Substitutions in an antibody Fv modelled against a Pseudoalteromonas antitoxin-domain protein

The target was an antitoxin Xre/MbcA/ParS-like toxin-binding domain-containing protein from Pseudoalteromonas, possibly represented here by a single domain. The site was a stretch of helices and loops rich in basic residues.

Target sequence: MSNSTFQLDFLYIVTNGKLSKYSSPLEEINYVEKGVNTEVLEAISKLLKWELGLVANIIGVKKSSLLRKSTKLLNKKVSENAIEITKLSEFGLNYFGNIDNWNHWLNTPNLNFEGQPPLRVIDKIRGRELIRGVIHRLKYGYTA

Starting Fv: VH: QVQLQESGAEVMKPGASVKISCKATGYDIKDDDIEWMKQRPGGGLEYIGEIDPQDDDTYYNEKFKGKATFTADTSSNTAYMQLSSLTSEDSAVYYCARGNTAIDYWGQGTTLTVSS VL: DIELTQSPATLSVTPGDSVSLSCRASQSVERNLHWYQQKSHEPPRLLIKYATQLESGIPSRFSGSGSGTDFTLSINSVETEDFGMYFCGQDDKLPFTFGGGTKLEIK

Modelled complex:
Amino acid sequence: MSNSTFQLDFLYIVTNGKLSKYSSPLEEINYVEKGVNTEVLEAISKLLKWELGLVANIIGVKKSSLLRKSTKLLNKKVSENAIEITKLSEFGLNYFGNIDNWNHWLNTPNLNFEGQPPLRVIDKIRGRELIRGVIHRLKYGYTA
Amino acid sequence: QVQLQESGAEVMKPGASVKISCKATGYDIKDDDIEWMKQRPGGGLEYIGEIDPQDDDTYYNEKFKGKATFTADTSSNTAYMQLSSLTSEDSAVYYCARGNTAIDYWGQGTTLTVSS
Amino acid sequence: DIELTQSPATLSVTPGDSVSLSCRASQSVERNLHWYQQKSHEPPRLLIKYATQLESGIPSRFSGSGSGTDFTLSINSVETEDFGMYFCGQDDKLPFTFGGGTKLEIK
């Protein structure tokens, strides 16, 4: 008998099971209110094949805090950014098929981003909204 | 308009202590690390260490443990480095700098001369 | 500690020449390598961050390349104000370290 498709769950992987793609918005809010552990950033780095310095820059954490190897809970804004980058990247993976294609697209100059790579705006709420919107249009073929 | 202003040049005797100040304008020092460097005549730069003024977390290069002590006063937007038990080997220019995504803005430097 | 080796120690050029300065790390620093310029009696100035990113206000004749252990700062058509000392610095691991510098001087 054929079994169900195995799916990756980025939130589950990077939060070591504290969140999943099935978590409610309130569960995410509660997690963010308690603070994301700095180890989540290392998990994001491994998962996305991003240098730790790039992860830190996008999420808005002091790189030196990670280098001093202090395990600590990150503030609410940084924690929220970490969760949102993770969710966006799973969304991107689902369209582009794999991490290498996702990263390639993020780094390729794009007319929808005024000739800049989408990565240049990924650290901004409005930039992430634009990225989602562009991928939605690609997915459903809205433009001829 | 980010600027780091260090205290003025110091001439000290061996065995004394000195406290160098680093006042920031144009940003809140809680937002970034303050980095400290030493530059001897001949140009070599050495990293002393850093402080996060938000929670006073510090790192000291092993070569400077026991020599340098960092503090910060967020209410005055000023960081400090104290150098103790001064010797002639401590004669150098000392820089504070902002540690954002890289060390980007440097103070003007404080020249310390230790002589008997 | 990560050792940064810069070469050459001194580079004598005529204004208008194009030059390349080398920085080699004793182990990978990924892209966490930055380039600084220091003129006489001045503090260092950040030129290039993360190996390749030109800092705001720095002329476009400066560029950086490399990752891992081998890095290059290039100056296309050196101008008279470019003479001075150039340092690389890494912030991949504590303690942060700097190269010994390259002196760019007029021929």

All structures and effects on binding were computed, and none was measured experimentally. Numbering is sequential along each chain, and antibody residues are marked heavy or light.

In the starting model, heavy Asp33, Glu50, Asp52, Asp55 and Asp57 formed a set of salt bridges with target Lys62, Arg68 and Lys72. Heavy Tyr59 and light Leu94 lay against target Arg68, and light Asp91 paired with target Lys63. Each variant was compared with its parent, the best design at that point.

(1) Heavy D31L/Y59V weakened predicted binding, and the starting design remained the parent. Heavy Asp31 had only grazed target Lys62, whereas heavy Tyr59 had rested against target Arg68. The variant could not be placed reliably on the target, so its contacts offered no explanation, and neither substitution could be singled out.

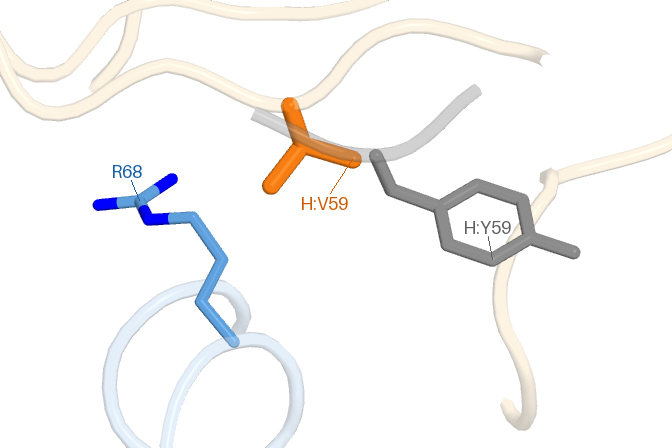
Heavy Y59V beside target Arg68, with the old side chain in gray, the new one in orange and the target residue in blue. In every panel, a dashed line is a polar contact in that particular model; the text counts only contacts that most of the models share.

(2) Light L94D strengthened predicted binding and was carried forward. The leucine had lain against target Leu67 and Arg68, while the aspartate kept the arginine contact and added a salt bridge to it, a plausible source of the gain. Elsewhere, heavy Thr101 reached target Gly60 and light Tyr50 engaged target Gly53 and Leu54, although heavy Asp33 lost its bridge to target Arg68.

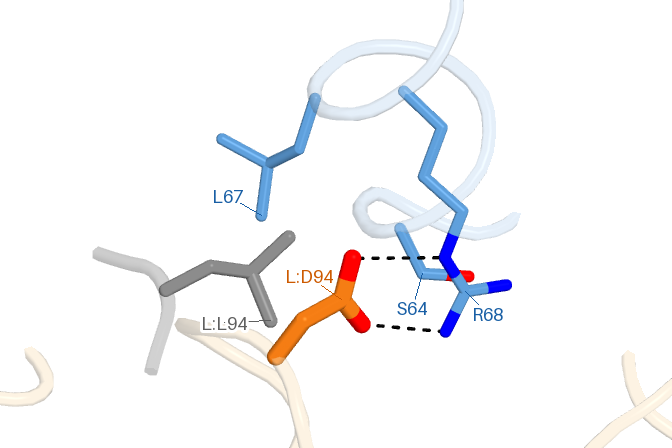
Light L94D with target Ser64, Leu67 and Arg68.

(3) Heavy D31E was predicted to be neutral and was not kept. Both residues hydrogen-bonded to target Asn75 through their own backbone, an interaction that need not depend on the length of the acidic side chain.

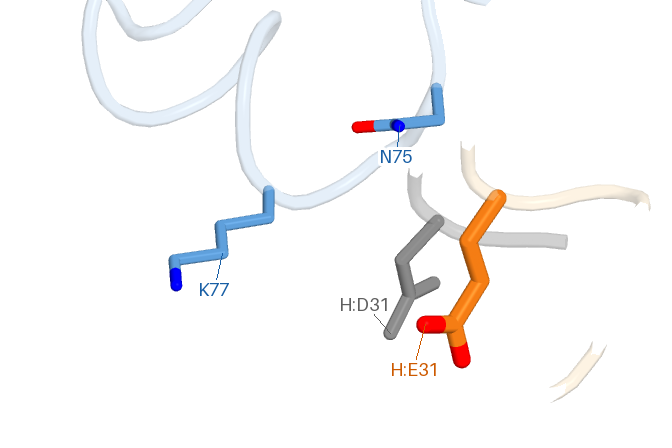
Heavy D31E with target Asn75 and Lys77.

(4) With heavy Y59R/light R31K, the modelled interface deteriorated, and the parent was retained. Heavy Arg59 still contacted target Arg68 but brought two positive charges together. Light Lys31 did not maintain the salt bridge that the arginine had made with target Glu51. The repulsion, the lost bridge or both could have been responsible.

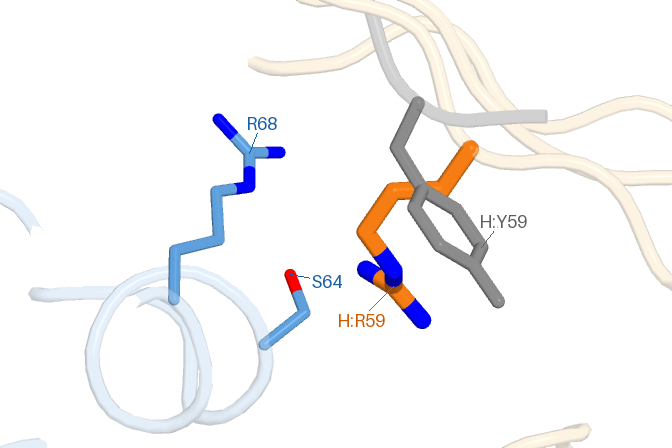
Heavy Y59R with target Ser64 and Arg68.

(5) Heavy K30T/D32Y gave a better predicted binder, which became the parent. Neither original residue had a persistent target contact. Heavy Tyr32 now lay against target Lys77, heavy Thr30 brushed target Asn75, and the backbone of heavy Gly99 gained a hydrogen bond to target Lys62. An aromatic ring suits a lysine side chain, and removing a positive charge may suit a basic site, but the two effects were not separated.

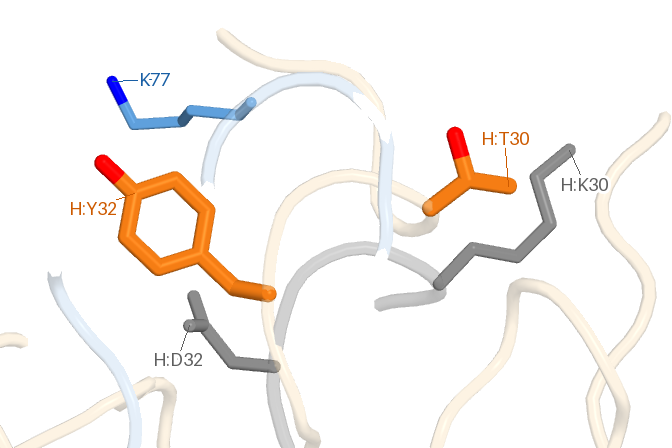
Heavy K30T/D32Y with target Lys77.

(6) Light L54G/D92P was predicted to be deleterious and was discarded. Light Pro92 touched target Lys63 but could not replace the aspartate's salt bridge, while the backbone of light Gly54 hydrogen-bonded to target Gln116 and Arg120. The Fv moved on the target, and despite some new contacts, heavy Glu35 and Glu50 lost their bridges to target Lys62.

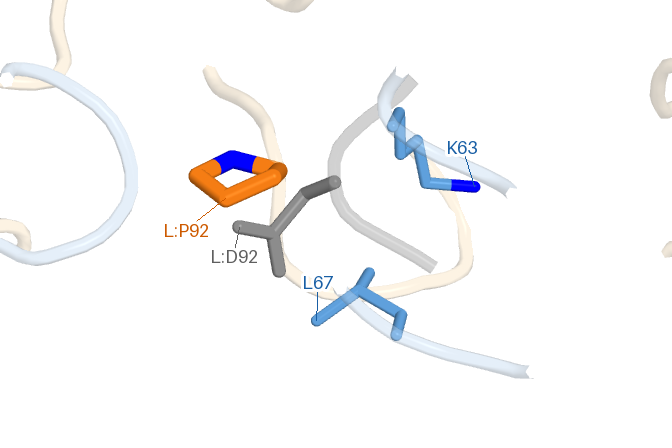
Light D92P with target Lys63 and Leu67.

(7) The modelled interaction got weaker with light D92Q, so the aspartate stayed. Its salt bridge to target Lys63 gave way to a marginal contact with target Leu67. This single substitution suggested that the negative charge mattered, and that its loss may also have hurt the preceding variant.

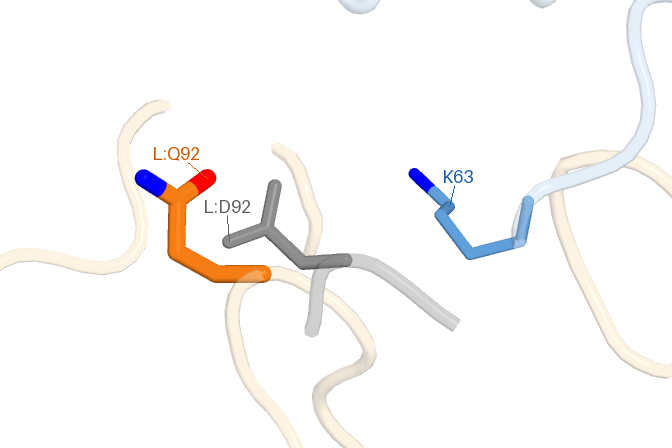
Light D92Q with target Lys63.

(8) Heavy D57M produced a poorer predicted binder and was set aside. Methionine preserved the contact with target Lys69 but gave up salt bridges to both Lys69 and Lys72. Nonpolar contact alone apparently could not substitute for a carboxylate near these lysines.

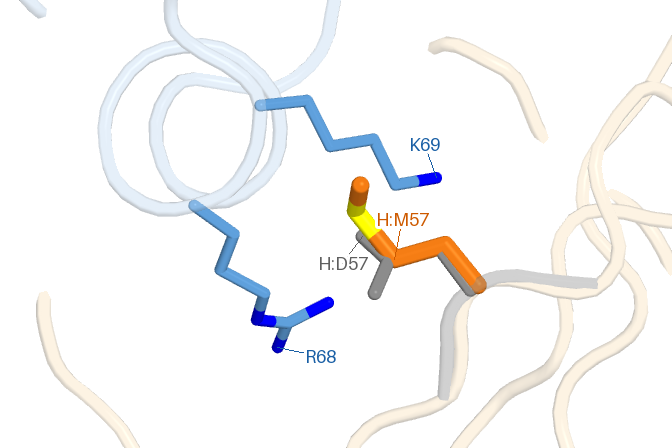
Heavy D57M with target Arg68 and Lys69, the parent superimposed on the variant's pose.

(9) Heavy E50D left predicted binding essentially unchanged, and glutamate was retained. The shorter acid kept the salt bridge to target Arg68 but lost the bridge to Lys62 and the hydrogen bond to Ser65. Light Phe96 gained a contact with target Ser64, though the contacts did not clearly explain why the losses were tolerated.

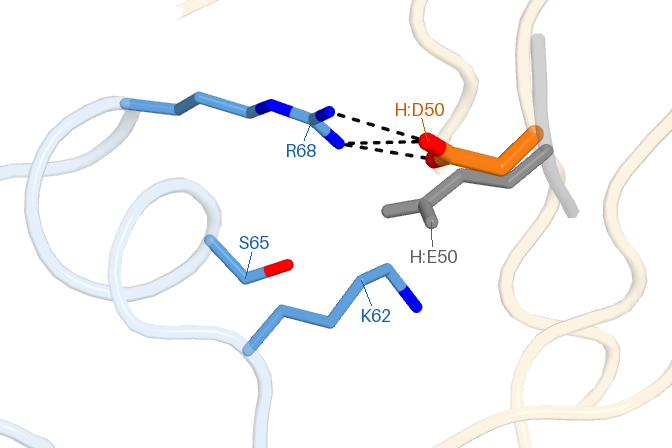
Heavy E50D with target Lys62, Ser65 and Arg68.

(10) Predicted binding was much weaker with heavy Y59L, which was dropped. Leucine scarcely reached target Arg68, against which the tyrosine had rested. Heavy Glu50 also lost its hydrogen bond to target Ser65, and heavy Asp57 its close packing with target Lys69. A flat aromatic ring probably supported the arginine better than a branched side chain, consistent with the variants carrying valine or arginine here.

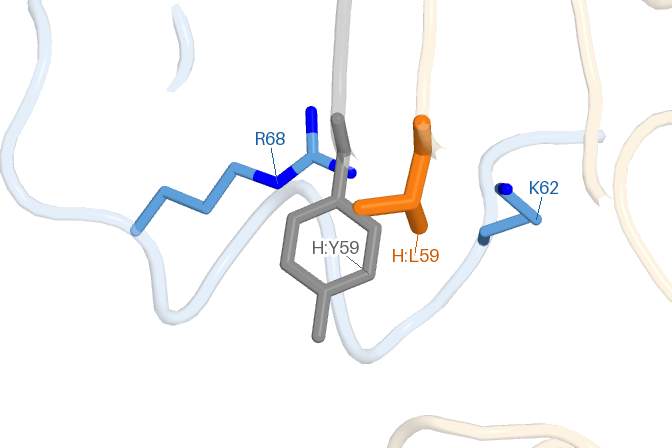
Heavy Y59L with target Lys62 and Arg68.

(11) Light D94N was predicted to be strongly deleterious, and the parent stood. Light Asp94 had hydrogen-bonded to target Ser64 and formed a salt bridge with target Arg68. No dependable binding geometry emerged for the variant, so its contacts were unknown. Because asparagine is similar in size but neutral, the result pointed to charge as the important property.

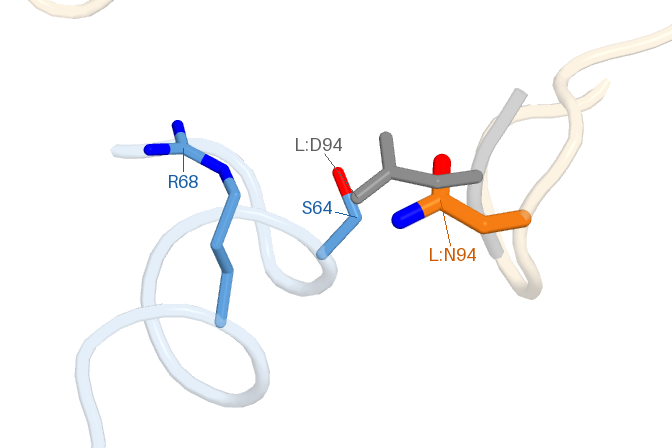
Light D94N with target Ser64 and Arg68.

(12) The modelled interface deteriorated sharply with light Y50I/D94F, and neither substitution was kept. Light Tyr50 had covered target Gly53, Leu54 and Asn57 and hydrogen-bonded to the Leu54 backbone, whereas isoleucine made no lasting contact. Light Phe94 lay against target Ser64, Leu67 and Arg68 without the aspartate's polar bonds. The Fv also shifted, separating heavy Glu35 and Glu50 from their salt-bridge partner, target Lys62. The share of each substitution was unresolved.

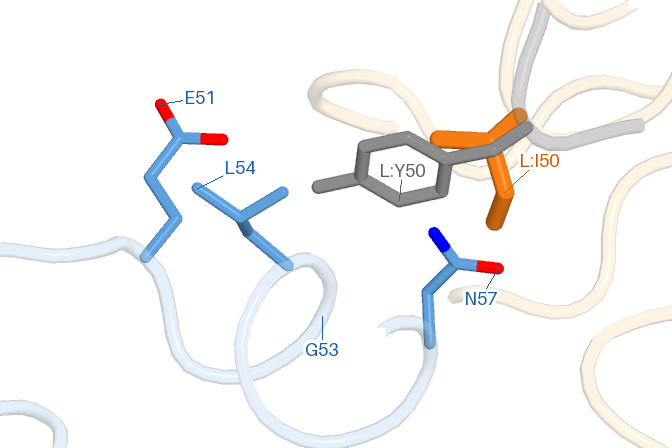
Light Y50I with target Glu51, Gly53, Leu54 and Asn57.

(13) Heavy N100G/I103L improved the modelled interface, and both substitutions entered the parent. Heavy Asn100 had hydrogen-bonded to the backbone of target Gly60 and Lys62, while glycine instead made a main-chain bond with target Val61. Heavy position 103 had no stable target contact before or after. New hydrogen bonds joined heavy Tyr47 to target Lys62, light Tyr50 to target Glu51 and light Asp91 to target Ser64. The loop may have let the Fv settle differently, but neither substitution was tested alone.

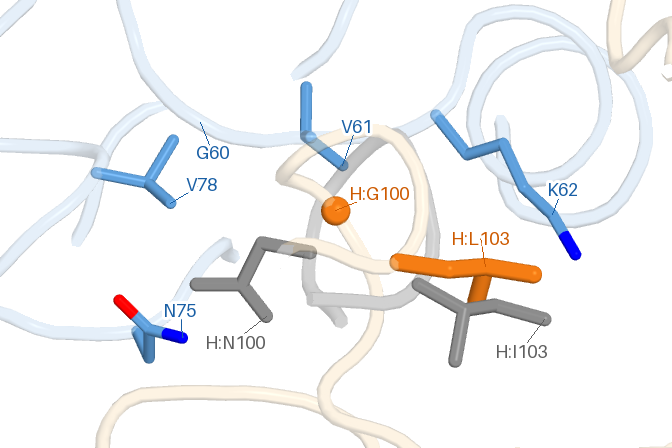
Heavy N100G/I103L with target Gly60, Val61, Lys62, Asn75 and Val78.

(14) Heavy D52G was predicted to be beneficial and was adopted. The salt bridge to target Lys72 disappeared, and glycine made no sustained contact in its place. Heavy Gln54 gained a hydrogen bond to the backbone of target Lys76 and light Asp94 packed against target Arg68, while heavy Tyr32 left target Lys77. The local contacts did not explain the gain, although added backbone freedom may have helped the neighboring glutamine reach the target.

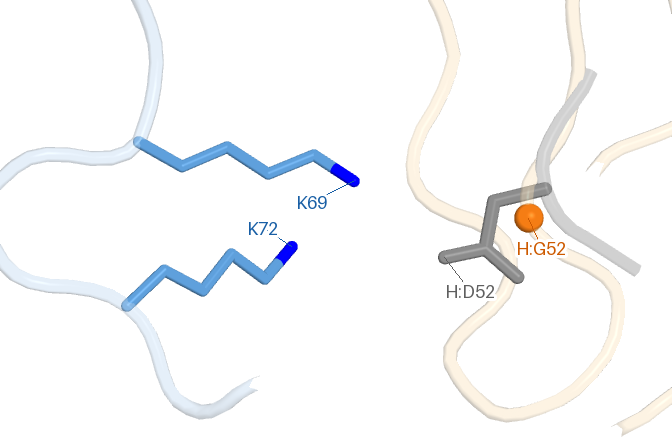
Heavy D52G with target Lys69 and Lys72.

(15) Heavy E35Q made the modelled interaction weaker and was not retained. Glutamate had lain against target Lys62 and formed a salt bridge with it, whereas glutamine made only a glancing contact. Their similar shapes implicated the lost charge, which new contacts elsewhere apparently did not offset.

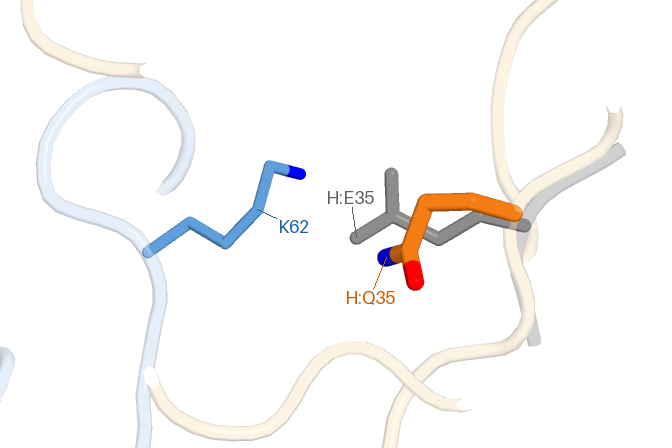
Heavy E35Q with target Lys62.

(16) Heavy D31Y yielded a far poorer predicted binder, leaving the parent unchanged. Tyrosine kept the backbone hydrogen bond to target Asn75 and the contact with Lys77, and also reached Lys76. However, target Lys62 lost its packing with heavy Glu35 and its hydrogen bond to heavy Tyr47. That disturbance, or the removal of an acid near the lysines, may have outweighed the added contact.

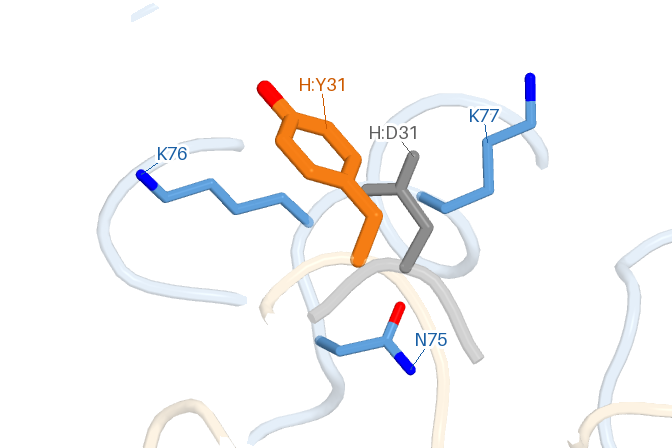
Heavy D31Y with target Asn75, Lys76 and Lys77.

The best design overall was variant 14, which carried heavy K30T/D32Y/D52G/N100G/I103L and light L94D. Its predicted binding was much stronger than that of the starting Fv, and its interface was modelled with confidence.

Final Fv: VH: QVQLQESGAEVMKPGASVKISCKATGYDITDYDIEWMKQRPGGGLEYIGEIGPQDDDTYYNEKFKGKATFTADTSSNTAYMQLSSLTSEDSAVYYCARGGTALDYWGQGTTLTVSS VL: DIELTQSPATLSVTPGDSVSLSCRASQSVERNLHWYQQKSHEPPRLLIKYATQLESGIPSRFSGSGSGTDFTLSINSVETEDFGMYFCGQDDKDPFTFGGGTKLEIK

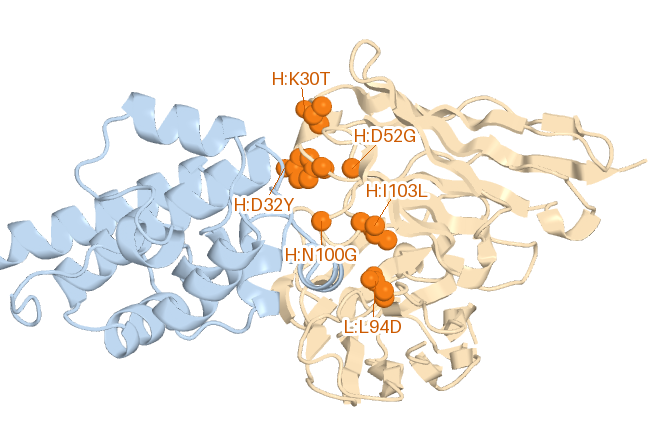
The whole final complex, with the target in pale blue, the Fv in pale orange and the side chains that differ from the start as orange spheres.

Taken together, the predictions favored acids placed against the target's basic residues: light Asp94 at target Arg68, light Asp92 at target Lys63, heavy Glu35 at target Lys62, and heavy Asp57 at target Lys69 and Lys72. Either acid served at heavy positions 31 and 50. They also favored an aromatic ring at heavy position 59, against target Arg68. Light Tyr50 covered the target helix around Leu54, although its contribution was not isolated. Glycine was preferred at heavy position 52, showing that not every salt bridge was worth keeping, while heavy Thr30 with Tyr32 and heavy Gly100 with Leu103 were supported only as pairs. The predictions argued against neutralizing the key acids, even with amides of similar size, against replacing heavy Tyr59 with an aliphatic or probably a basic residue, and against a bulky aromatic at heavy position 31.